# Mutating an antibody Fv against a helical face of Cas2

A lone tyrosine is the only aromatic residue in this site on the CRISPR-associated endonuclease Cas2. Around it lies a mostly helical surface of charged side chains, amides, alanines and leucines.

Target sequence: MDKPLWLISYDVSHPKRLRRIYQYCSQNGWPLQKSVFVFALNKAEKAQACQELIDLLDSDEDKLLCIPFNPTAGSFHLMPPTDLVIAHDDPRLARFVQ

Starting Fv: VH: EVQLQESGPSLVKPSQTLSLTCSVTGDSITKGFWSWIRKFPGNKLEYMGYITYEGDTAYHPSLKSRISITRDTSKNQHYLQLSSVTTEDTATYYCANLYLGYWGEGTLVTVSA VL: DIVLTQSPATLSVTPGDSVSLSCRASQSVTFLLHWYQQKSHESPRLLIKYGDERESGIPSRFSGSGSGTDFTLSINSVETEDFGMYFCQQNRLSSRTFGGGTKLEIK

Modelled complex:
Amino acid sequence: MDKPLWLISYDVSHPKRLRRIYQYCSQNGWPLQKSVFVFALNKAEKAQACQELIDLLDSDEDKLLCIPFNPTAGSFHLMPPTDLVIAHDDPRLARFVQ
Amino acid sequence: EVQLQESGPSLVKPSQTLSLTCSVTGDSITKGFWSWIRKFPGNKLEYMGYITYEGDTAYHPSLKSRISITRDTSKNQHYLQLSSVTTEDTATYYCANLYLGYWGEGTLVTVSA
Amino acid sequence: DIVLTQSPATLSVTPGDSVSLSCRASQSVTFLLHWYQQKSHESPRLLIKYGDERESGIPSRFSGSGSGTDFTLSINSVETEDFGMYFCQQNRLSSRTFGGGTKLEIK
């Protein structure tokens, strides 16, 4: 398999920080929905991405979630973006089929 | 206060392995990112690679076959090894933590027969 | 790898002149570009991060602008302590590179 998948989600209120986090995630990952992205990162790249996202945030006002993205049976995505398919036809997501 | 200090030989012969140590005081190398950068004669800077707080490494592609960055957390040190050096590897070598803005003073390494 | 091309290679100026240094990226880095100053016998010093954010303690005569592929460092009324090398630097996940530098020297 290629690089592991990571789900990254943020909650950022300040307009400038929100714009910059969106630009970063759009450049380096794929959107699942508003403020939720999937990244394909090895360990070093994941550590780098998380550090850079943290640098863009205000630790008192903003929130960031980074977790492994391993969909299992029972997972689903209603009304996904046209450019990203997370269903079972991706080999890494084959177990997503109910 | 975080301080970084490079140490190692100032002269290395061609085809040998360049080995440098970065000693860190004031913070733990199990936090953050620890990088090696070099400055060539003529003032060109090259980012060589880094080691993460979990010990994972990433290297510049042009150096990937010759470079190794390692660490010893008990000594709070990280290390650069560059094999098969030539005169084109003559440079001032810096260790750094770019995200915290800390740089060592740099050490000049000359590769000469 | 993302190539950063700085121009001019050398700027010869008199103190009091205002200057602009250019950094052009071979592909977009969005806002993820930083500027460093390095004087003789010193370690590099971060001046501007994220294209336009001046670091604490950096005089207001330094400013940065640009996004995407074209970035500018401006120095309004150069002072004698400003002479030295200036480098741009970028940090994408798969690439970390420095520009070739611009030498700012006294005329």
């Amino acid at each position: 398999m290629d690089k592991p998948l990571w789900l990254i989600s943020y909650d950022v209120s300040h307009p400038k920080r929100l714009r910059r986090i969106y630009q970063y995630c759009s450049q380096n990952g794929w959107p699942l929905q508003k403020s939720v992205f999937v990244f394909a990162l090895n360990k070093a790249e994941k550590a780098q991405a998380c550090q850079e996202l943290i640098d863009l945030l205000d630790s008192d006002e903003d929130k960031l979630l980074c977790i492994p993205f391993n969909p299992t049976a029972g997972s689903f995505h209603l009304m996904p973006p046209t450019d990203l398919v997370i269903a079972h036809d991706d080999p890494r997501l084959a177990r997503f089929v109910q | 206060e975080v301080q970084l200090q490079e140490s190692g030989p100032s002269l290395v012969k061609p085809s040998q392995t360049l080995s440098l140590t970065c000693s860190v005081t004031g913070d733990s190398i199990t936090k953050g990112f620890w990088s090696w950068i070099r400055k060539f004669p003529g003032n060109k800077l090259e980012y060589m690679g880094y080691i993460t707080y979990e010990g994972d490494t990433a290297y510049h592609p042009s150096l990937k076959s010759r470079i190794s960055i390692t660490r010893d957390t008990s000594k709070n040190q990280h290390y650069l090894q560059l094999s098969s050096v030539t005169t084109e590897d003559t440079a001032t070598y810096y260790c750094a933590n770019l995200y915290l803005g800390y740089w060592g003073e740099g050490t000049l390494v000359t590769v000469s027969a | 790898d993302i190539v950063l091309t700085q121009s001019p290679a050398t700027l010869s100026v008199t103190p009091g002149d205002s200057v602009s240094l250019s950094c052009r990226a071979s592909q977009s880095v969005t806002f993820l570009l930083h500027w460093y100053q390095q004087k003789s016998h010193e370690s590099p010093r971060l001046l501007i991060k994220y294209g336009d954010e001046r670091e604490s303690g950096i005089p207001s005569r330094f400013s940065g602008s640009g996004s995407g592929t074209d970035f500018t460092l401006s120095i309004n009324s150069v002072e004698t302590e400003d002479f030295g090398m200036y480098f741009c630097q970028q940090n994408r996940l798969s690439s970390r590179t420095f520009g070739g530098g611009t030498k700012l020297e006294i005329k």

The structures and binding outcomes here are all computed predictions, so experiments might tell a different story. Numbering is sequential along each chain, with no antibody scheme applied. Binder residues are marked heavy or light, and all others belong to the target.

At the start, the heavy chain covers the target from Lys43 to Glu52. The light chain meets the stretch from Lys16 to Asn28, including that tyrosine, Tyr24, and reaches across to Gln48, Ala49 and Leu56. Each variant is built on, and compared with, the best design so far, called the incumbent.

## 1. Light L93I + light R96I

Light L93I + light R96I makes predicted binding stronger. In CDR-L3, light Leu93 rests against Asn28, Gln48 and Ala49. Isoleucine keeps Asn28 and Ala49 but trades Gln48 for Leu41 and Glu45, so branching nearer the backbone may suit this spot. Light position 96 only grazes Gln48 with either side chain.

Elsewhere, light Lys49 gains a salt bridge to Asp55, light Tyr50 settles against that aspartate, and light Asn91 hydrogen-bonds to Glu52. Neither mutation can take sole credit, and both carry forward.

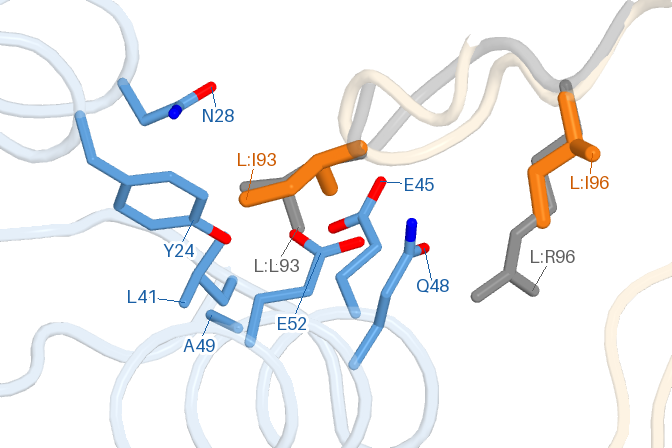
Light L93I + light R96I near Asn28, Leu41, Glu45, Gln48 and Ala49, with old side chains gray, new ones orange and target residues blue. Throughout, dashed lines are the polar contacts of just the one model drawn; the text counts only contacts that most of the models share.

## 2. Heavy Y99N + light I93G

The predicted affinity of heavy Y99N + light I93G comes out far behind the incumbent's. Heavy Tyr99, in CDR-H3, hydrogen-bonds to Gln48 and Glu52 while lying against Gln51 and Glu52. Asparagine has much less reach, and glycine removes the light Ile93 side chain entirely.

The variant cannot be placed reliably on the target, so lost packing is only a plausible explanation. The incumbent stays.

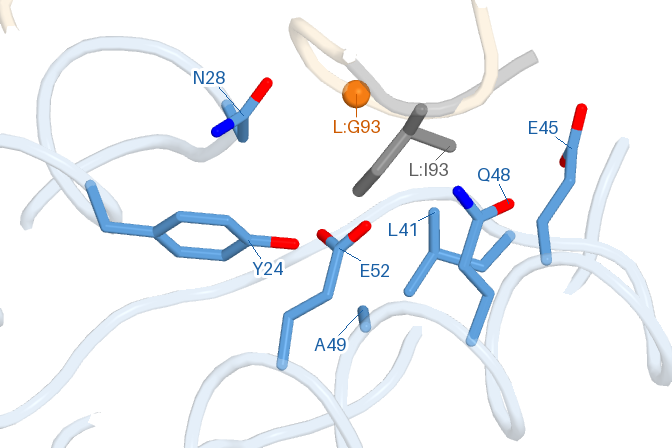
Light I93G, shown with Asn28, Leu41, Glu45 and Ala49.

## 3. Heavy F33I + light N91S

With heavy F33I + light N91S, the Fv is expected to bind more strongly. In CDR-H1, isoleucine retains the phenylalanine's contacts with Ala47 and Gln48 but gives up Gln51. In CDR-L3, serine preserves the asparagine's hydrogen bond to Glu52 and the backbone bond to Gln48. The salt bridge from light Lys49 to Asp55 disappears.

Smaller side chains may fit more easily, but the contacts do not explain the gain. Both mutations join the incumbent.

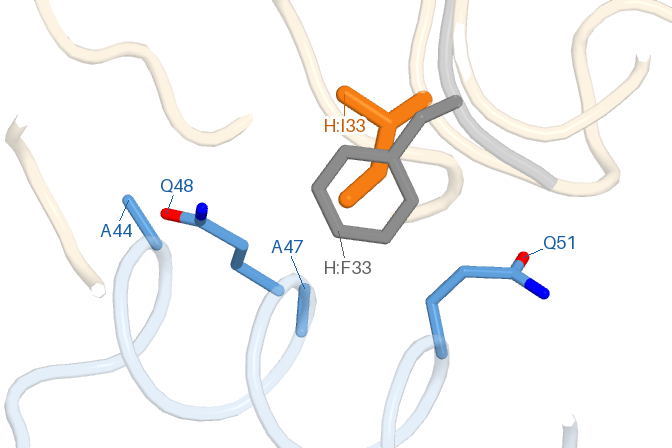
Heavy F33I beside Ala44, Ala47, Gln48 and Gln51.

## 4. Heavy D56Q + light V29Y

Heavy D56Q + light V29Y modifies the Fv, and its modelled affinity falls. In CDR-H2, glutamine sits against Lys43 and Ala44 as aspartate does, but offers the lysine no negative charge. In CDR-L1, light position 29 still only brushes Gln27, while its neighbors, light Ser28 and light Thr30, lose hold of that residue.

The bulky tyrosine may shift the loop. Heavy Tyr99 also loses its bond to Gln48, and despite some new light-chain packing, the pair is dropped.

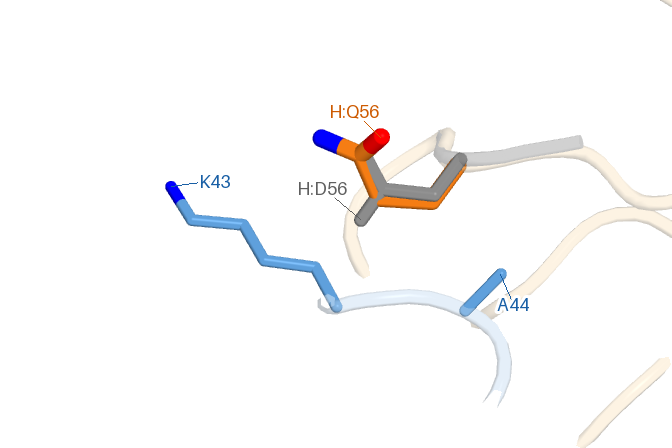
Heavy D56Q next to Lys43 and Ala44.

## 5. Light V29L + light I93Y

In the prediction, light V29L + light I93Y seems to bind far less strongly than the incumbent. Neither new side chain keeps a stable contact, so light position 93 forfeits Asn28, Leu41, Glu45 and Ala49. A tyrosine ring may be too large for that space.

Backbone hydrogen bonds from light Ser28 to Gln27 and light Ser91 to Gln48 also vanish. Gains elsewhere, such as a bond from light Tyr50 to Glu52, do not save the variant.

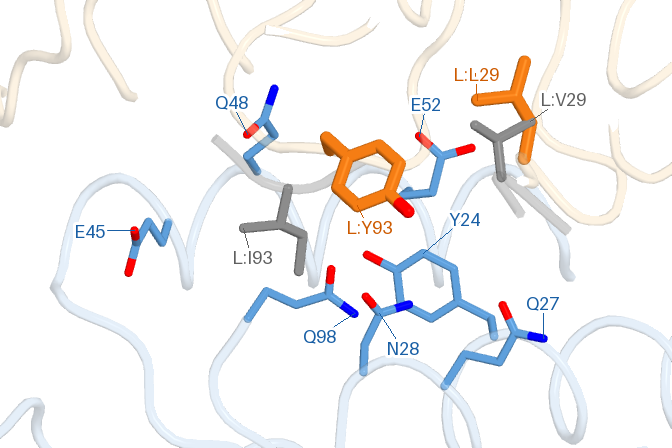
Light V29L + light I93Y with Tyr24, Gln27, Asn28, Glu45 and Gln48.

## 6. Heavy D56I + heavy Y99I + light L32Y

Heavy D56I + heavy Y99I + light L32Y makes computed binding much weaker. The mutations remove a charge beside Lys43, take away the tyrosine that bonds to Gln48 and Glu52, and enlarge the CDR-L1 residue resting on Tyr24. No trustworthy binding arrangement emerges, and any of these changes could be responsible. None is kept.

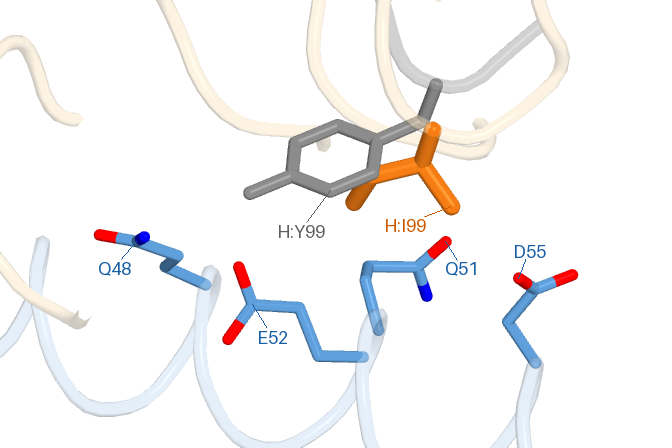
Heavy Y99I, shown with Gln48, Gln51, Glu52 and Asp55.

## 7. Heavy D56P + light F31A + light S94I

Set against the incumbent, heavy D56P + light F31A + light S94I comes out far behind in predicted affinity. Light Phe31, in CDR-L1, spans Arg20, Gln23, Tyr24 and Leu56, whereas alanine scarcely reaches Gln23. Light Ser94, in CDR-L3, touches and hydrogen-bonds to Glu45. Isoleucine has no hydroxyl and retains only the backbone bond to Gln48.

Light Ser91 also loses its bonds to Gln48 and Glu52, while heavy Pro56 stays against Lys43 and Ala44. The visible damage is thus on the light chain, though proline cannot be cleared. The set is discarded.

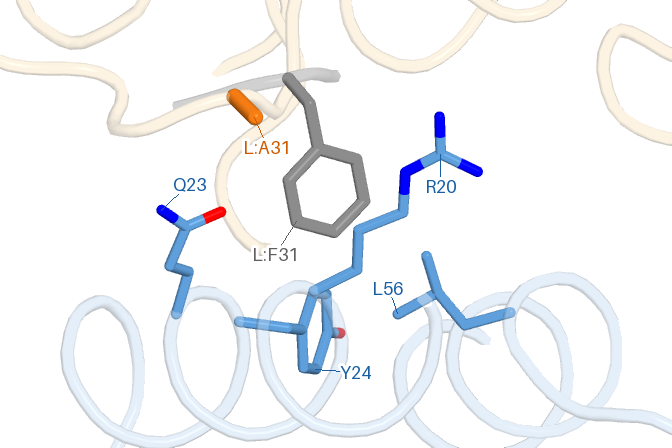
Light F31A facing Arg20, Gln23, Tyr24 and Leu56.

## 8. Heavy I33F + light I93L + light I96R

If the Fv takes heavy I33F + light I93L + light I96R, it is predicted to bind far less strongly. These reversions leave only light N91S from the earlier gains. Heavy Phe33 recovers Gln51, light Leu93 exchanges Leu41 for Gln48, and light Arg96 forms a salt bridge with Glu52.

However, light Ser91 loses its bonds to Gln48 and Glu52, and heavy Tyr99 its bond to Gln48. One reading is that arginine disturbs a polar network worth more than the new ion pair. The incumbent stands.

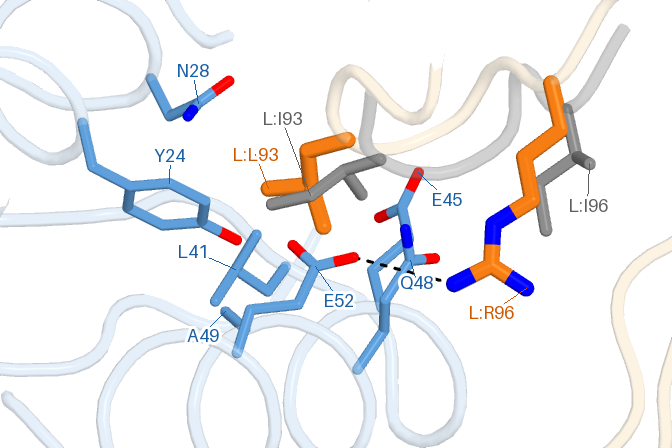
Light I93L + light I96R among Asn28, Leu41, Gln48 and Glu52.

## 9. Heavy K31R + light T30S

The Fv is modified through heavy K31R + light T30S, and its computed affinity holds about steady. Heavy position 31, in CDR-H1, has no lasting target contact either way. In CDR-L1, serine replaces threonine's packing against Gln27 with hydrogen bonds to Gln23 and Gln27.

Light Ser28 and light Arg92 release Gln27, and heavy Tyr99 loses its Gln48 bond, while contacts appear at Glu52 and Asp55. The changes apparently cancel, and neither mutation is adopted.

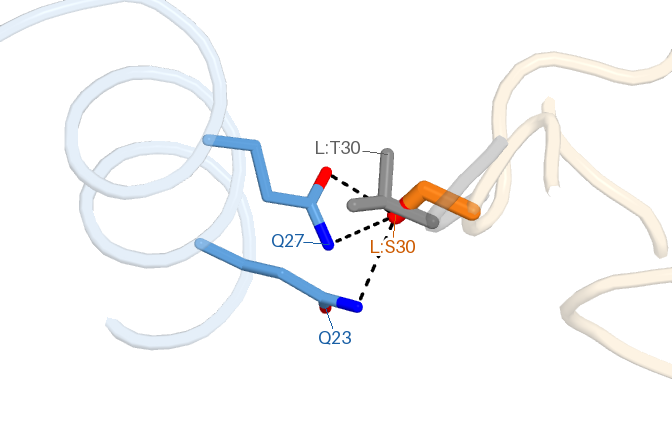
Light T30S beside Gln23 and Gln27.

## 10. Heavy I33L + light I96Q

As modelled, heavy I33L + light I96Q appears to bind less strongly than the incumbent. Leucine keeps Gln48 but moves from Ala47 to Gln51, and light Gln96 skims Gln48 just as isoleucine does. Heavy Tyr99 loses its Gln48 bond, although the light chain adds contacts with Glu52 and Asp55.

That same bond disappears without a net penalty in variant 9, so it is an incomplete explanation. The incumbent is unchanged.

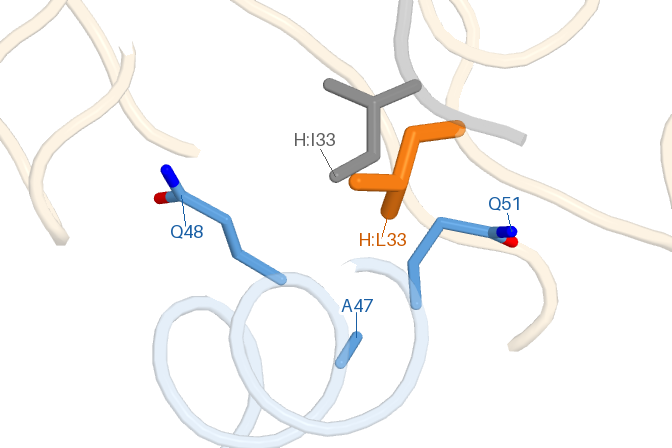
Heavy I33L alongside Ala47, Gln48 and Gln51.

## 11. Light V29Q + light R92L

Light V29Q + light R92L weakens predicted binding. Light position 29 remains at the fringe of Gln27. In CDR-L3, light Arg92 lies against Gln27, but the shorter leucine keeps only the backbone bond to Gln48.

Light Thr30 also leaves Gln27, and both heavy Tyr99 and light Ser91 lose bonds to Gln48. This suggests that the loops sit less snugly, and the pair is set aside.

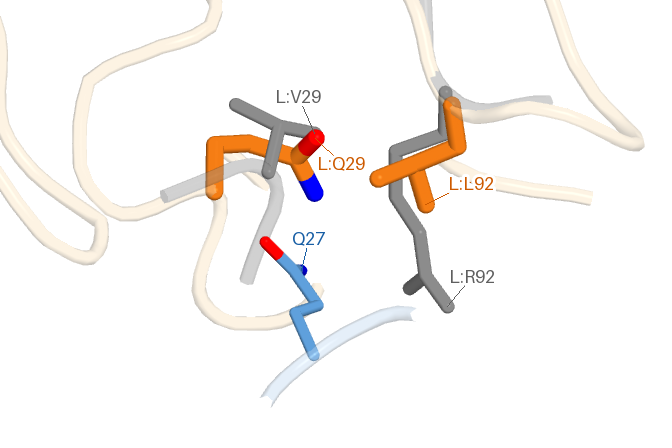
Light V29Q + light R92L around Gln27.

## 12. Light Y50R + light D52T + light R92H

The modelled affinity of light Y50R + light D52T + light R92H trails the incumbent's. In CDR-L2, light Tyr50 touches and hydrogen-bonds to Asp55. Arginine instead pairs with Glu52 and touches Leu56, but brings positive charge close to Arg20. Threonine gives up the salt bridges from light Asp52 to Lys16 and Arg20.

A more positive loop probably suits this basic patch poorly. Light His92 also lacks arginine's contact with Gln27, and light Ser91 loses Glu52, so charge may not be the whole story. Nothing carries forward.

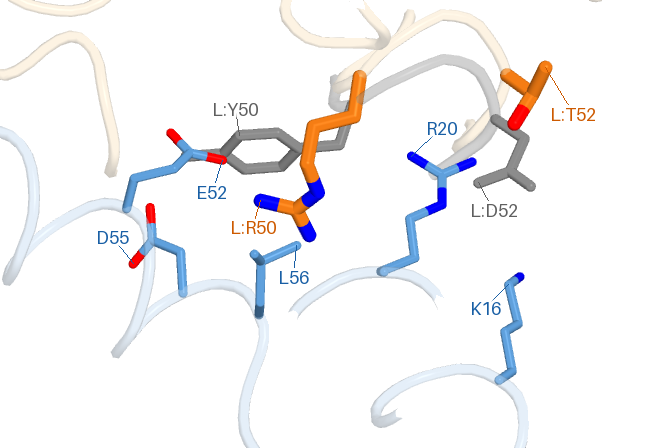
Light Y50R + light D52T with Lys16, Arg20, Glu52, Asp55 and Leu56.

## 13. Light T30S + light E53I

Given light T30S + light E53I, the Fv is expected to bind about as strongly as before. Serine again hydrogen-bonds to Gln27 as light Ser28 and light Arg92 let go of it. In CDR-L2, isoleucine removes the salt bridge from light Glu53 to Arg20 and hardly meets the arginine.

That bridge may be dispensable because light Asp52 still pairs with Arg20. With no clear gain, the incumbent stays.

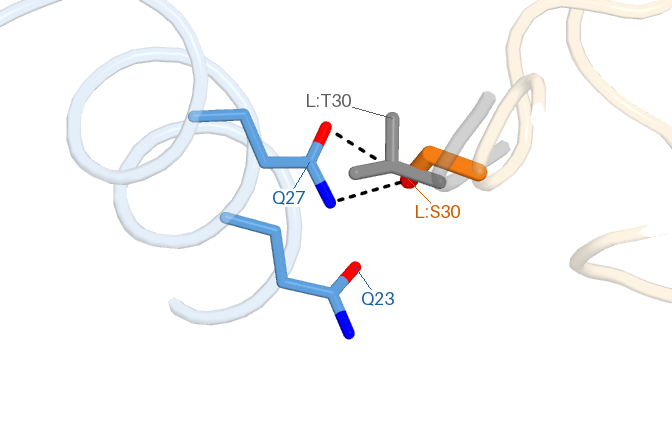
Light T30S, drawn with Gln23 and Gln27.

## 14. Heavy I33V + heavy T52I + light I93S

Heavy I33V + heavy T52I + light I93S alters the Fv, and predicted affinity falls sharply. Valine keeps Gln48 but loses Ala47, while heavy Ile52, in CDR-H2, adds Lys43 to threonine's contacts with Ala44 and Ala47. Light Ser93 holds none of isoleucine's contacts.

Heavy Tyr50 also loses its Gln48 bond, and heavy Tyr53 leaves Ala47. The result fits a need for hydrophobic bulk at light position 93, although the heavy mutations may share the blame. All are dropped.

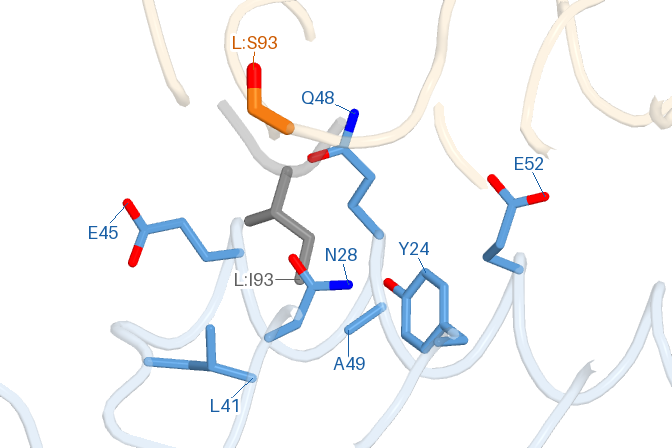
Light I93S near Asn28, Leu41, Glu45 and Ala49.

## 15. Heavy T52S + heavy Y53L + light F31M

It seems from the prediction that heavy T52S + heavy Y53L + light F31M binds more strongly than the incumbent. In CDR-H2, heavy Thr52 rests on Ala44 and Ala47, and heavy Tyr53 on Ala47, but their smaller replacements merely brush Ala47. Light Met31 retains Arg20 and Leu56 while giving up Gln23 and Tyr24. Heavy Tyr50 loses its Gln48 bond.

Flexible methionine may settle more comfortably than a rigid ring, but these thinner contacts do not account for the improvement. The mutations carry forward together.

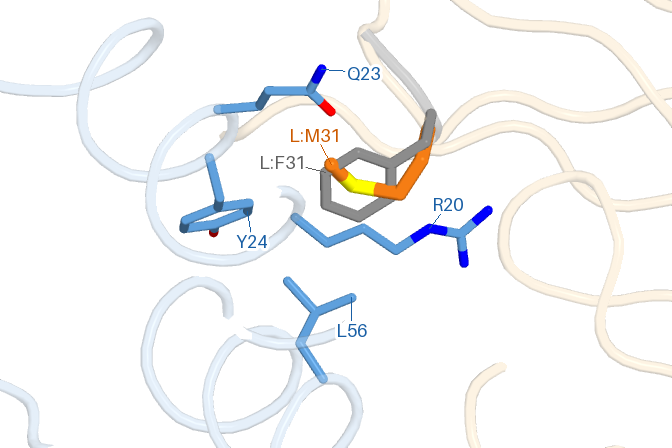
Light F31M beside Arg20, Gln23, Tyr24 and Leu56.

## 16. Light Y50K + light S91D

Light Y50K + light S91D makes modelled binding far weaker. In the incumbent, light Tyr50 bonds to Asp55 and lies against Asp55 and Leu56, while light Ser91 bonds to Glu52.

The variant has no dependable placement on Cas2. Judging from the incumbent's geometry, lysine could repel Arg20 and aspartate could repel Glu52. Neither is retained.

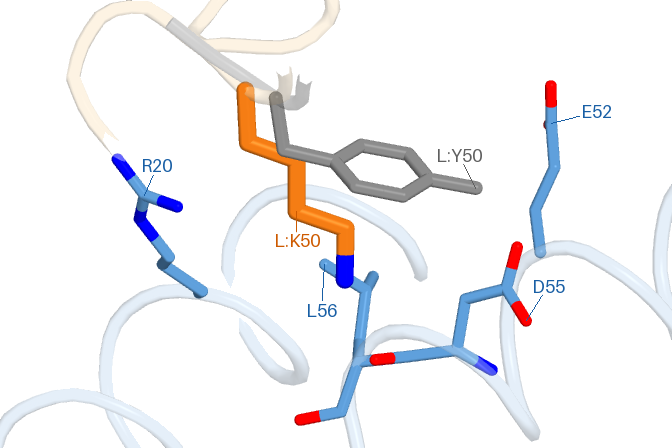
Light Y50K laid onto the incumbent's pose, with Arg20, Glu52, Asp55 and Leu56.

## The resulting Fv

Variant 15 is the best overall, with a confidently modelled interface and far stronger predicted binding than the start. It carries heavy F33I + heavy T52S + heavy Y53L + light F31M + light N91S + light L93I + light R96I.

Final sequence: VH: EVQLQESGPSLVKPSQTLSLTCSVTGDSITKGIWSWIRKFPGNKLEYMGYISLEGDTAYHPSLKSRISITRDTSKNQHYLQLSSVTTEDTATYYCANLYLGYWGEGTLVTVSA VL: DIVLTQSPATLSVTPGDSVSLSCRASQSVTMLLHWYQQKSHESPRLLIKYGDERESGIPSRFSGSGSGTDFTLSINSVETEDFGMYFCQQSRISSITFGGGTKLEIK

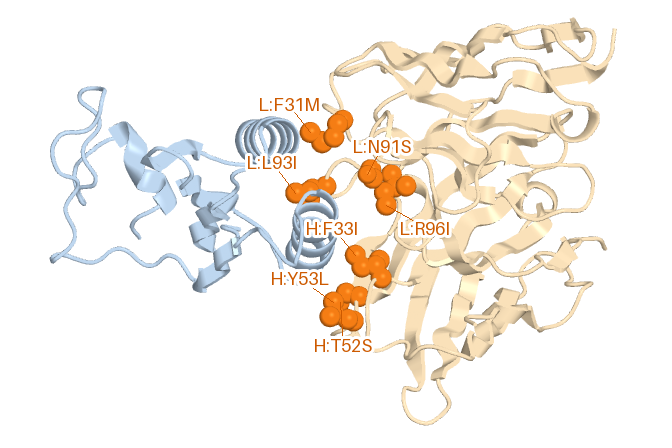
The whole final complex, with Cas2 pale blue, the Fv pale orange and side chains that differ from the start as orange spheres.

## What this Cas2 site wants

Every variant combines mutations, so preferences at single positions are inferences. The predictions favor a branched hydrophobic side chain at light position 93, specifically isoleucine against Asn28, Leu41, Glu45 and Ala49. Every variant replacing it does far worse. They also favor isoleucine at heavy position 33 and light position 96, and a nonpolar residue at light position 31 long enough to reach Arg20 and Leu56.

The favored polar core centers on Gln48 and Glu52, served by heavy Tyr99, a small neutral hydrogen-bonding residue at light position 91, and the CDR-L3 backbone. Around it, the best model keeps light Ser94 on Glu45, light Tyr50 on Asp55, light Leu32 on Tyr24, light Arg92 on Gln27, heavy Asp56 beside Lys43, and acidic light Asp52 facing Lys16 and Arg20. Heavy position 31 and light positions 30 and 53 look more tolerant.

The predictions argue against positive charge at light position 50, negative charge at light position 91, and larger residues in place of light Val29. They also give little reason to chase extra salt bridges when those come at the expense of the hydrogen bonds around Gln48 and Glu52.